The starting design is a nanobody (VHH) directed at a DUF2384 domain-containing protein from Aquirufa, and it sits against a largely helical surface. Every structure and binding effect described here is predicted by computation, not measured.

Target: MKDQIGYNKKRKDKSLLKDSHCELEILVAELVDYGIEVFNKEEDKFHRWMNKPNDSLDKNTPESLLDSIVGIQEVRNCLNRIEFGNLA

Starting design: DVQLVESGGGLVQAGGSLRLSCAASGFTLGFYPMYWGRQAPGKGREWVSGINSIAGITAYASSVKGRFTISRDNAKNTLYLQMNNLKPEDTALYYCVKPRSASATPSADDDSLAYWGQGTQVTVSS

Residues are numbered sequentially along each chain, not by an antibody scheme. In the binder's CDR1 loop, F31 rests against target V32, E43, F46 and H47, while Y32 and the backbone of T28 hydrogen-bond to target E43. In CDR2, I54 meets target V28, V32, E63 and L66. In CDR3, A102 and S103 cover target A29 and hydrogen-bond to target D33. Each step alters the binder's working design, meaning the best so far.

What does F31E/Y35M do in CDR1, where F31 fills the patch around target F46 and Y35 leans on target L17?

Prediction: The pair is computed to be unfavorable, and no reliable pose emerges. A glutamate probably suits neither the nonpolar patch nor nearby target E43.

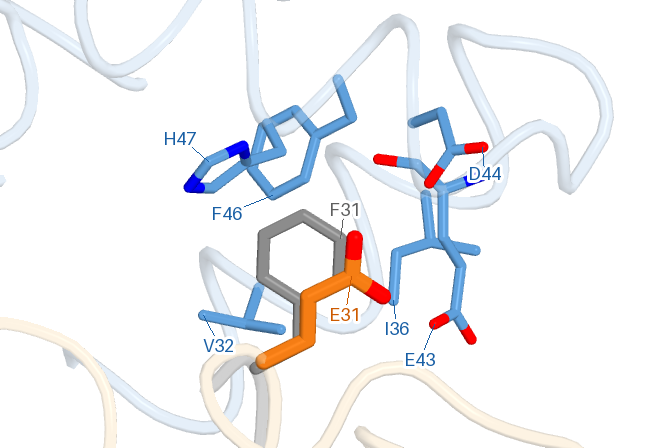
F31E is overlaid on the earlier pose, with the old side chain gray, the new one orange, and target V32, E43, F46 and H47 blue. Only one of the repeated predictions is pictured each time, with dashes for its possible hydrogen bonds; the text goes by what most predictions agree on, which may be fewer bonds.

How does Y32R/G50L fare, given that Y32 hydrogen-bonds to target E43 and G50, in CDR2, grazes target L16?

Prediction: It comes out about level and is not kept. R32 forms a salt bridge with target E43, and L50 brushes target L17 and S20. The binder shifts and its F31 leaves target F46, perhaps offsetting the new charge pair.

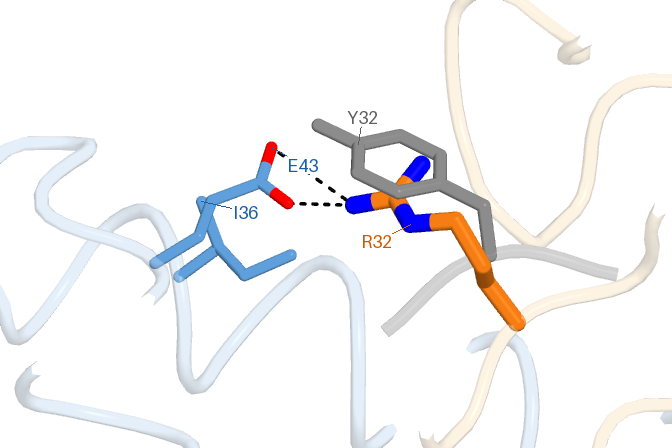
Y32R is shown beside target I36 and E43.

What follows from Y35F/I54T, which alters the ring on target L17 and the CDR2 side chain on target V28, V32, E63 and L66?

Prediction: These substitutions are expected to reduce affinity. The binder cannot be placed with confidence, but the smaller, more polar threonine may cover that mostly hydrophobic surface poorly.

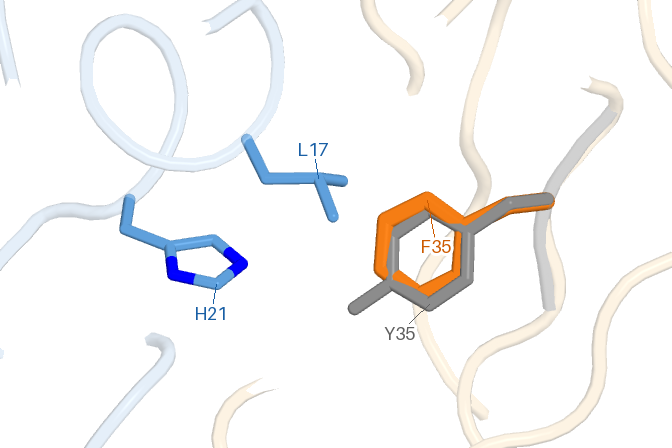
Y35F is overlaid on the earlier pose near target L17 and H21.

What about F31Y/I57G, which adds a hydroxyl to the ring on target F46 and removes a CDR2 side chain that skims target L24 and E25?

Prediction: This variant comes out far ahead and becomes the working design. Y31 lies against target V32, F46, H47 and M50 and hydrogen-bonds to target H47 and E63, while G57 only grazes target L17 and E25. In the shifted pose, binder Y35 gains target L16 and binder N52 gains target L17 and S20, though binder I54 loses target L66. The new hydrogen bonds, a more flexible CDR2, or both could be responsible.

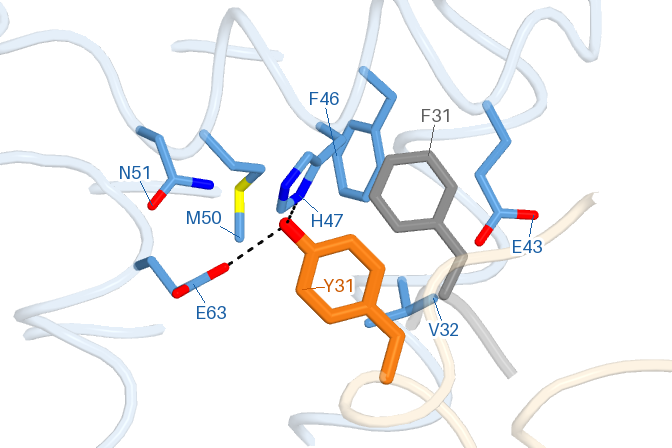
F31Y appears among target V32, F46, H47, M50 and E63.

What does P33R/S101R bring, where P33 in CDR1 lightly touches target L17 and S101 in CDR3 lightly touches target D33?

Prediction: The change is computed to be unfavorable. R33 hydrogen-bonds to target H21 and the backbone of target L17, and R101 forms salt bridges with target D33 and E37. The pose moves and binder N52 loses a hydrogen bond to target H21, but the contacts do not readily explain the setback.

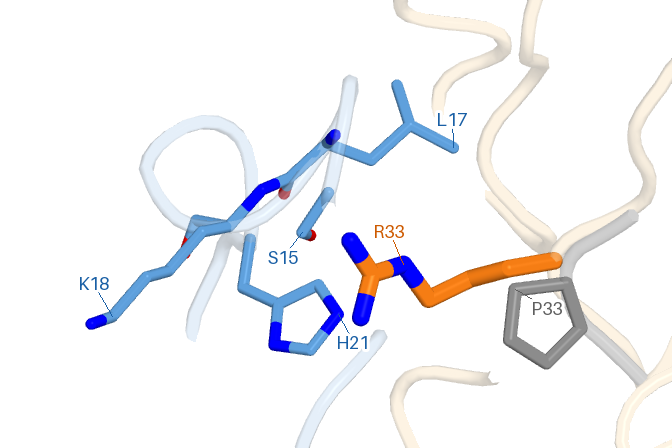
P33R is shown with target S15, L17, K18 and H21.

How does CDR1 respond to Y32M/P33L, with Y32 hydrogen-bonded to target E43 and P33 just reaching target L17?

Prediction: The variant falls far behind, with no dependable pose. Methionine cannot replace the tyrosine's hydrogen bond, which may be part of the cost.

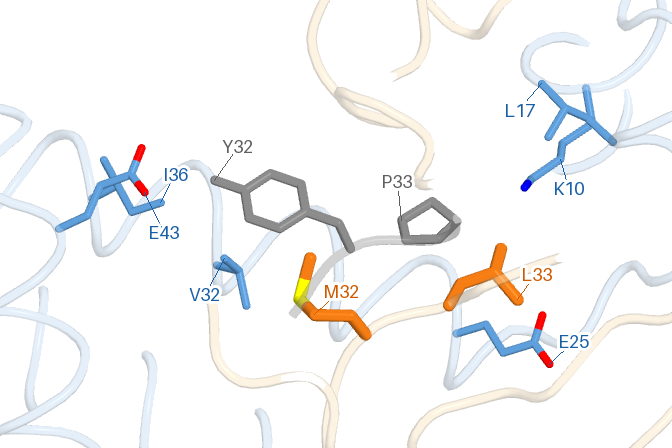
Y32M/P33L is shown with target L17, E25, V32, I36 and E43.

What happens with Y31L/I51P, when Y31 hydrogen-bonds to target H47 and E63, and I51 in CDR2 grazes target L17?

Prediction: The pair is expected to enhance affinity and is carried forward. L31 nestles among target V32, I36, E43, F46 and H47, and P51 meets target L17 and E25. As the binder resettles, its T28, I54 and A55 gain target H47, L66 and V28 respectively, while its Y35 and N52 give up packing around target L17. Hydrophobic fit at position 31 thus appears sufficient without the hydroxyl, although the gain may also come from the proline.

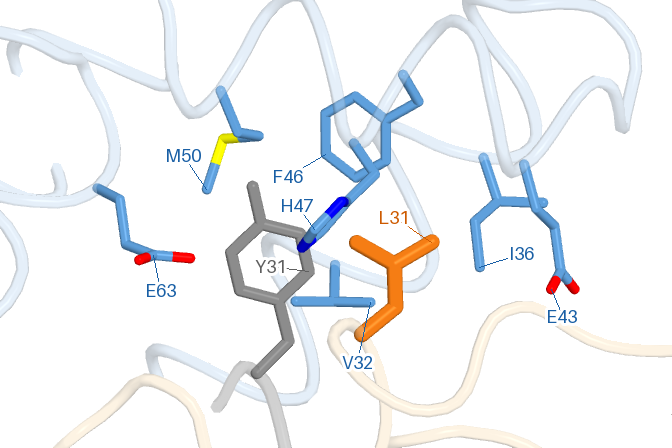
Y31L appears among target V32, I36, E43, F46 and H47.

What is the effect of Y35Q/A59D, now that Y35 has no steady partner and A59, in CDR2, rests on target L16?

Prediction: It is computed to be strongly unfavorable, and the pose is uncertain. Aspartate may be a poor neighbor for leucine, or the tyrosine may support the nanobody's own structure.

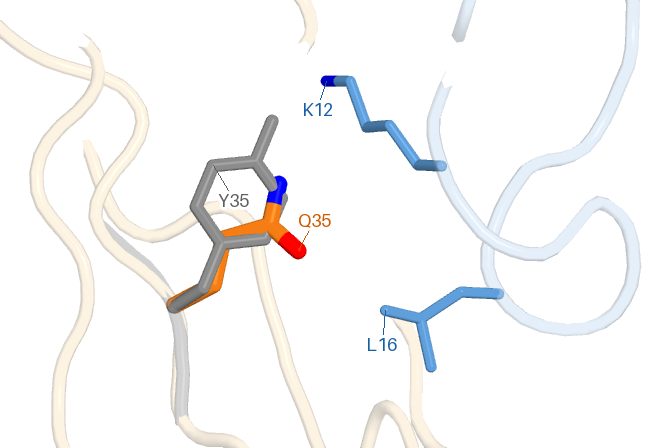
Y35Q is overlaid on the earlier pose near target K12 and L16.

Where does L31T/S53A lead, with L31 in the patch around target F46 and S53, in CDR2, hydrogen-bonded to target E25?

Prediction: Affinity is expected to drop sharply, and no clear placement is found. Threonine offers less nonpolar surface and alanine lacks the bonding hydroxyl, so either could contribute.

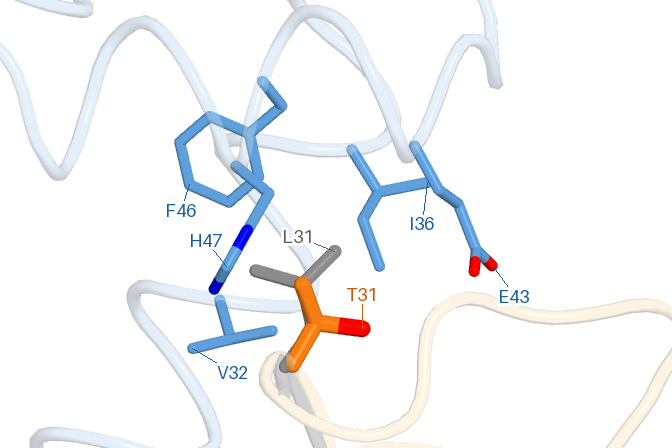
L31T is overlaid on the earlier pose beside target V32, I36 and F46.

What comes of P33F/P106D, where P33 skims target E25 and P106, in CDR3, has no lasting contact?

Prediction: This step comes out far behind. F33 presses on target E25 and A29, while D106 finds no partner. The binder moves, separating its P51 from target L17 and its A59 from target L16. All the larger residues tried at position 33 accompany setbacks, which suggests limited room, though none is tested alone.

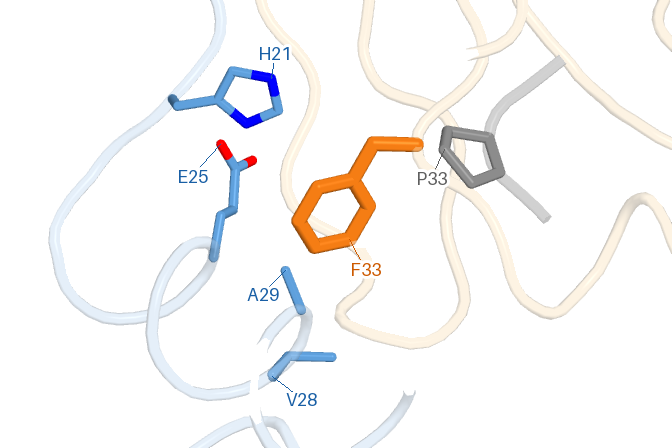
P33F is shown with target H21, E25, V28 and A29.

How does L31D/T105V compare, replacing the leucine on target V32, I36 and F46 and a CDR3 threonine that brushes target Y7?

Prediction: The substitutions are computed to be highly unfavorable and yield no trustworthy pose. Burying a negative charge beside target E43 is a plausible cause.

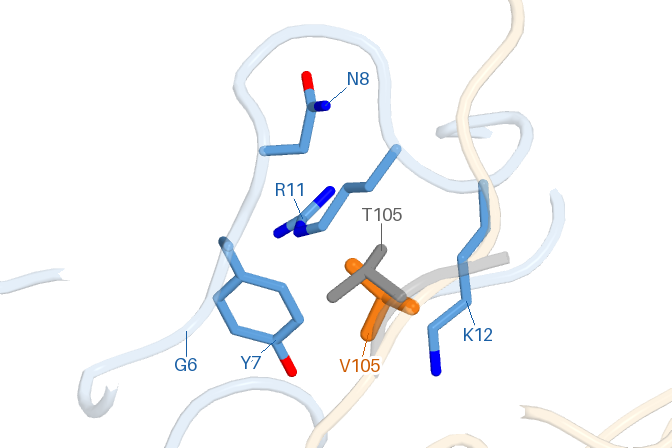
T105V is overlaid on the earlier pose near target Y7, N8 and R11.

What does L31S/A102K do, given that L31 occupies that same patch and A102 lies on target A29 and V32, its backbone bonded to target D33?

Prediction: It is expected to reduce affinity greatly, and the binding geometry is unresolved. Serine may underfill the patch, while lysine may crowd the target helix.

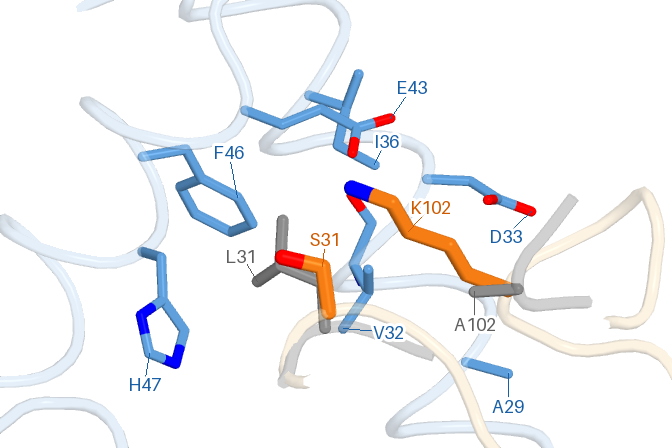
L31S/A102K is overlaid on the earlier pose with target A29, V32, D33 and F46.

What about S53D/S101D, where S53 hydrogen-bonds to target E25 and S101 grazes target D33?

Prediction: The variant lands far behind, without a settled pose. Each new aspartate would face an acidic target residue, making repulsion a likely reason.

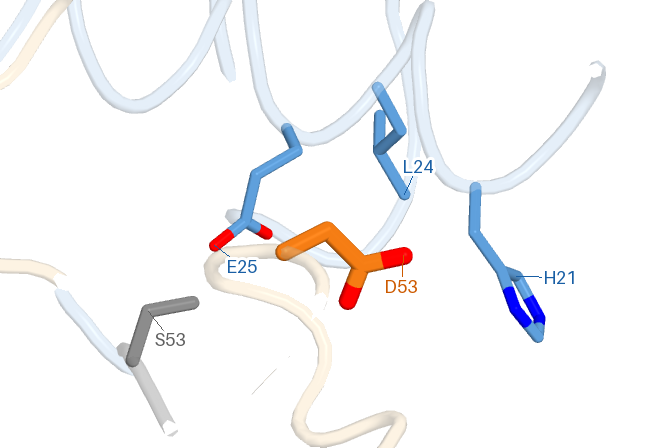
S53D is overlaid on the earlier pose beside target H21, L24 and E25.

How does CDR3 take A102Q/S107A, with A102 against target A29, V32 and D33, and S107 just reaching target K10?

Prediction: The computed effect is strongly unfavorable. Q102 touches the same residues but loses the backbone hydrogen bond, and A107 has no steady contact. In the altered pose, binder S103 loses its hold on target A29 and D33. A longer side chain at 102 probably pushes the loop off the helix.

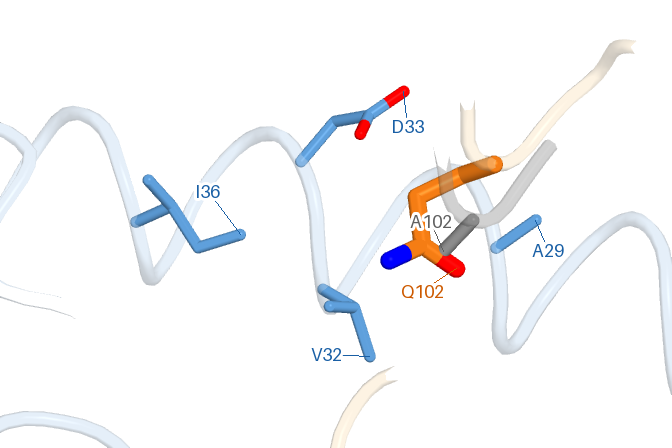
A102Q appears with target A29, V32, D33 and I36.

What follows from S101Y/S107D, at CDR3 serines that lightly touch target D33 and K10 respectively?

Prediction: Expected affinity is essentially unchanged, so the working design stays. Y101 leans on target D33 and D107 brushes target K14. A shift takes binder P51 off target L17 and E25 and breaks the bond from binder S53 to target E25, possibly cancelling any gain.

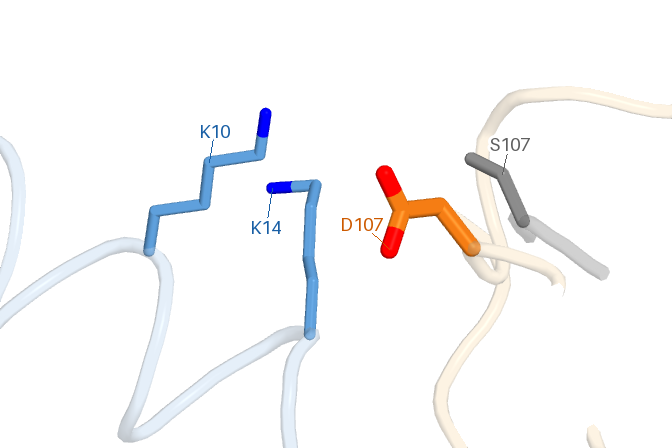
S107D is shown near target K10 and K14.

What does T28V/S107G bring, when T28 in CDR1 contacts target E43 and H47, and S107 skims target K10?

Prediction: It is computed to be roughly neutral and is not adopted. Binder V28 keeps the backbone hydrogen bond to target E43 and lies against target E43, D44 and H47. G107 has no steady partner, and binder P51 loses target E25. Position 28 may tolerate the swap because valine resembles threonine in shape and the bond uses the backbone.

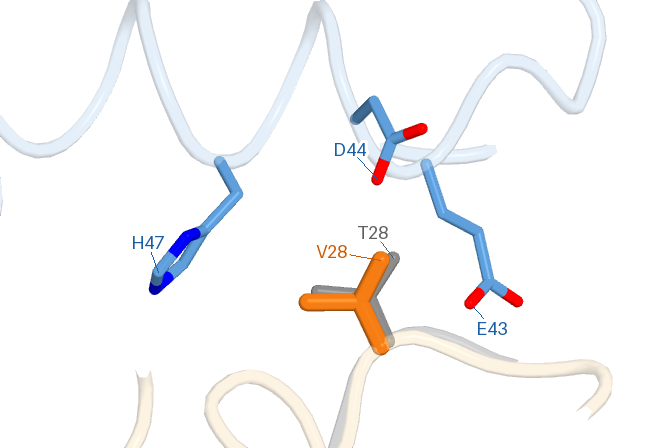
T28V appears beside target E43, D44 and H47.

How does G57I/P106I fare, at CDR2 and CDR3 positions that currently make no steady target contact?

Prediction: It comes out ahead and becomes the working design. The restored I57 rests on target E25, while I106 still has no steady partner. The pose adjusts, and binder L31 loses target V32. Added packing at 57 may help, as may a change in CDR3 shape once the proline is gone.

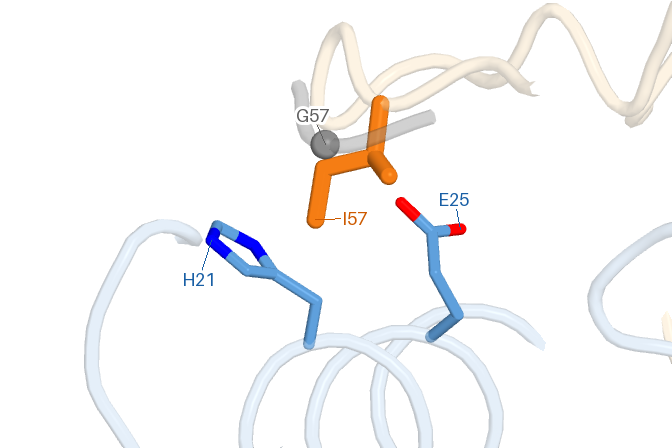
G57I is shown with target H21 and E25.

This last design is the best overall, far ahead of the start in the prediction and with a confidently modelled interface. Its net substitutions are F31L/I51P/P106I.

Final design: DVQLVESGGGLVQAGGSLRLSCAASGFTLGLYPMYWGRQAPGKGREWVSGPNSIAGITAYASSVKGRFTISRDNAKNTLYLQMNNLKPEDTALYYCVKPRSASATISADDDSLAYWGQGTQVTVSS

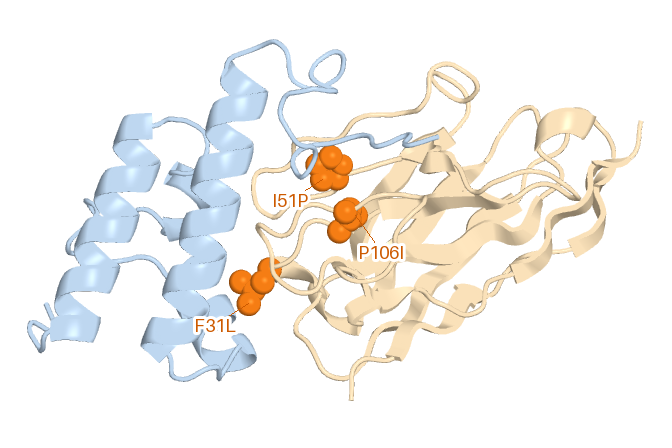
The final complex shows the target in pale blue and the binder in pale orange, with side chains that differ from the start as orange spheres.

Against this target, the predictions favor a sizeable hydrophobic side chain at binder position 31, facing target I36, F46 and H47. Leucine or an aromatic ring fits there, whereas every variant with an acidic or small polar residue falls behind. Nearby, target E43 takes hydrogen bonds from the binder's backbone at 28 and a donor such as tyrosine at 32.

In CDR2, the favored arrangement has serine at 53 bonding to target E25, isoleucine at 54 on target M50, E63 and L66, and nonpolar residues at 55 and 57 against target V28 and E25. In CDR3, a small residue at 102 appears to let that position and binder S103 grip target D33.

Because the substitutions come in pairs, these preferences are inferences. The predictions favor avoiding bulk at binder positions 33 and 102, acidic side chains opposite target E25, D33 or E43, and new contacts that come at the expense of established ones.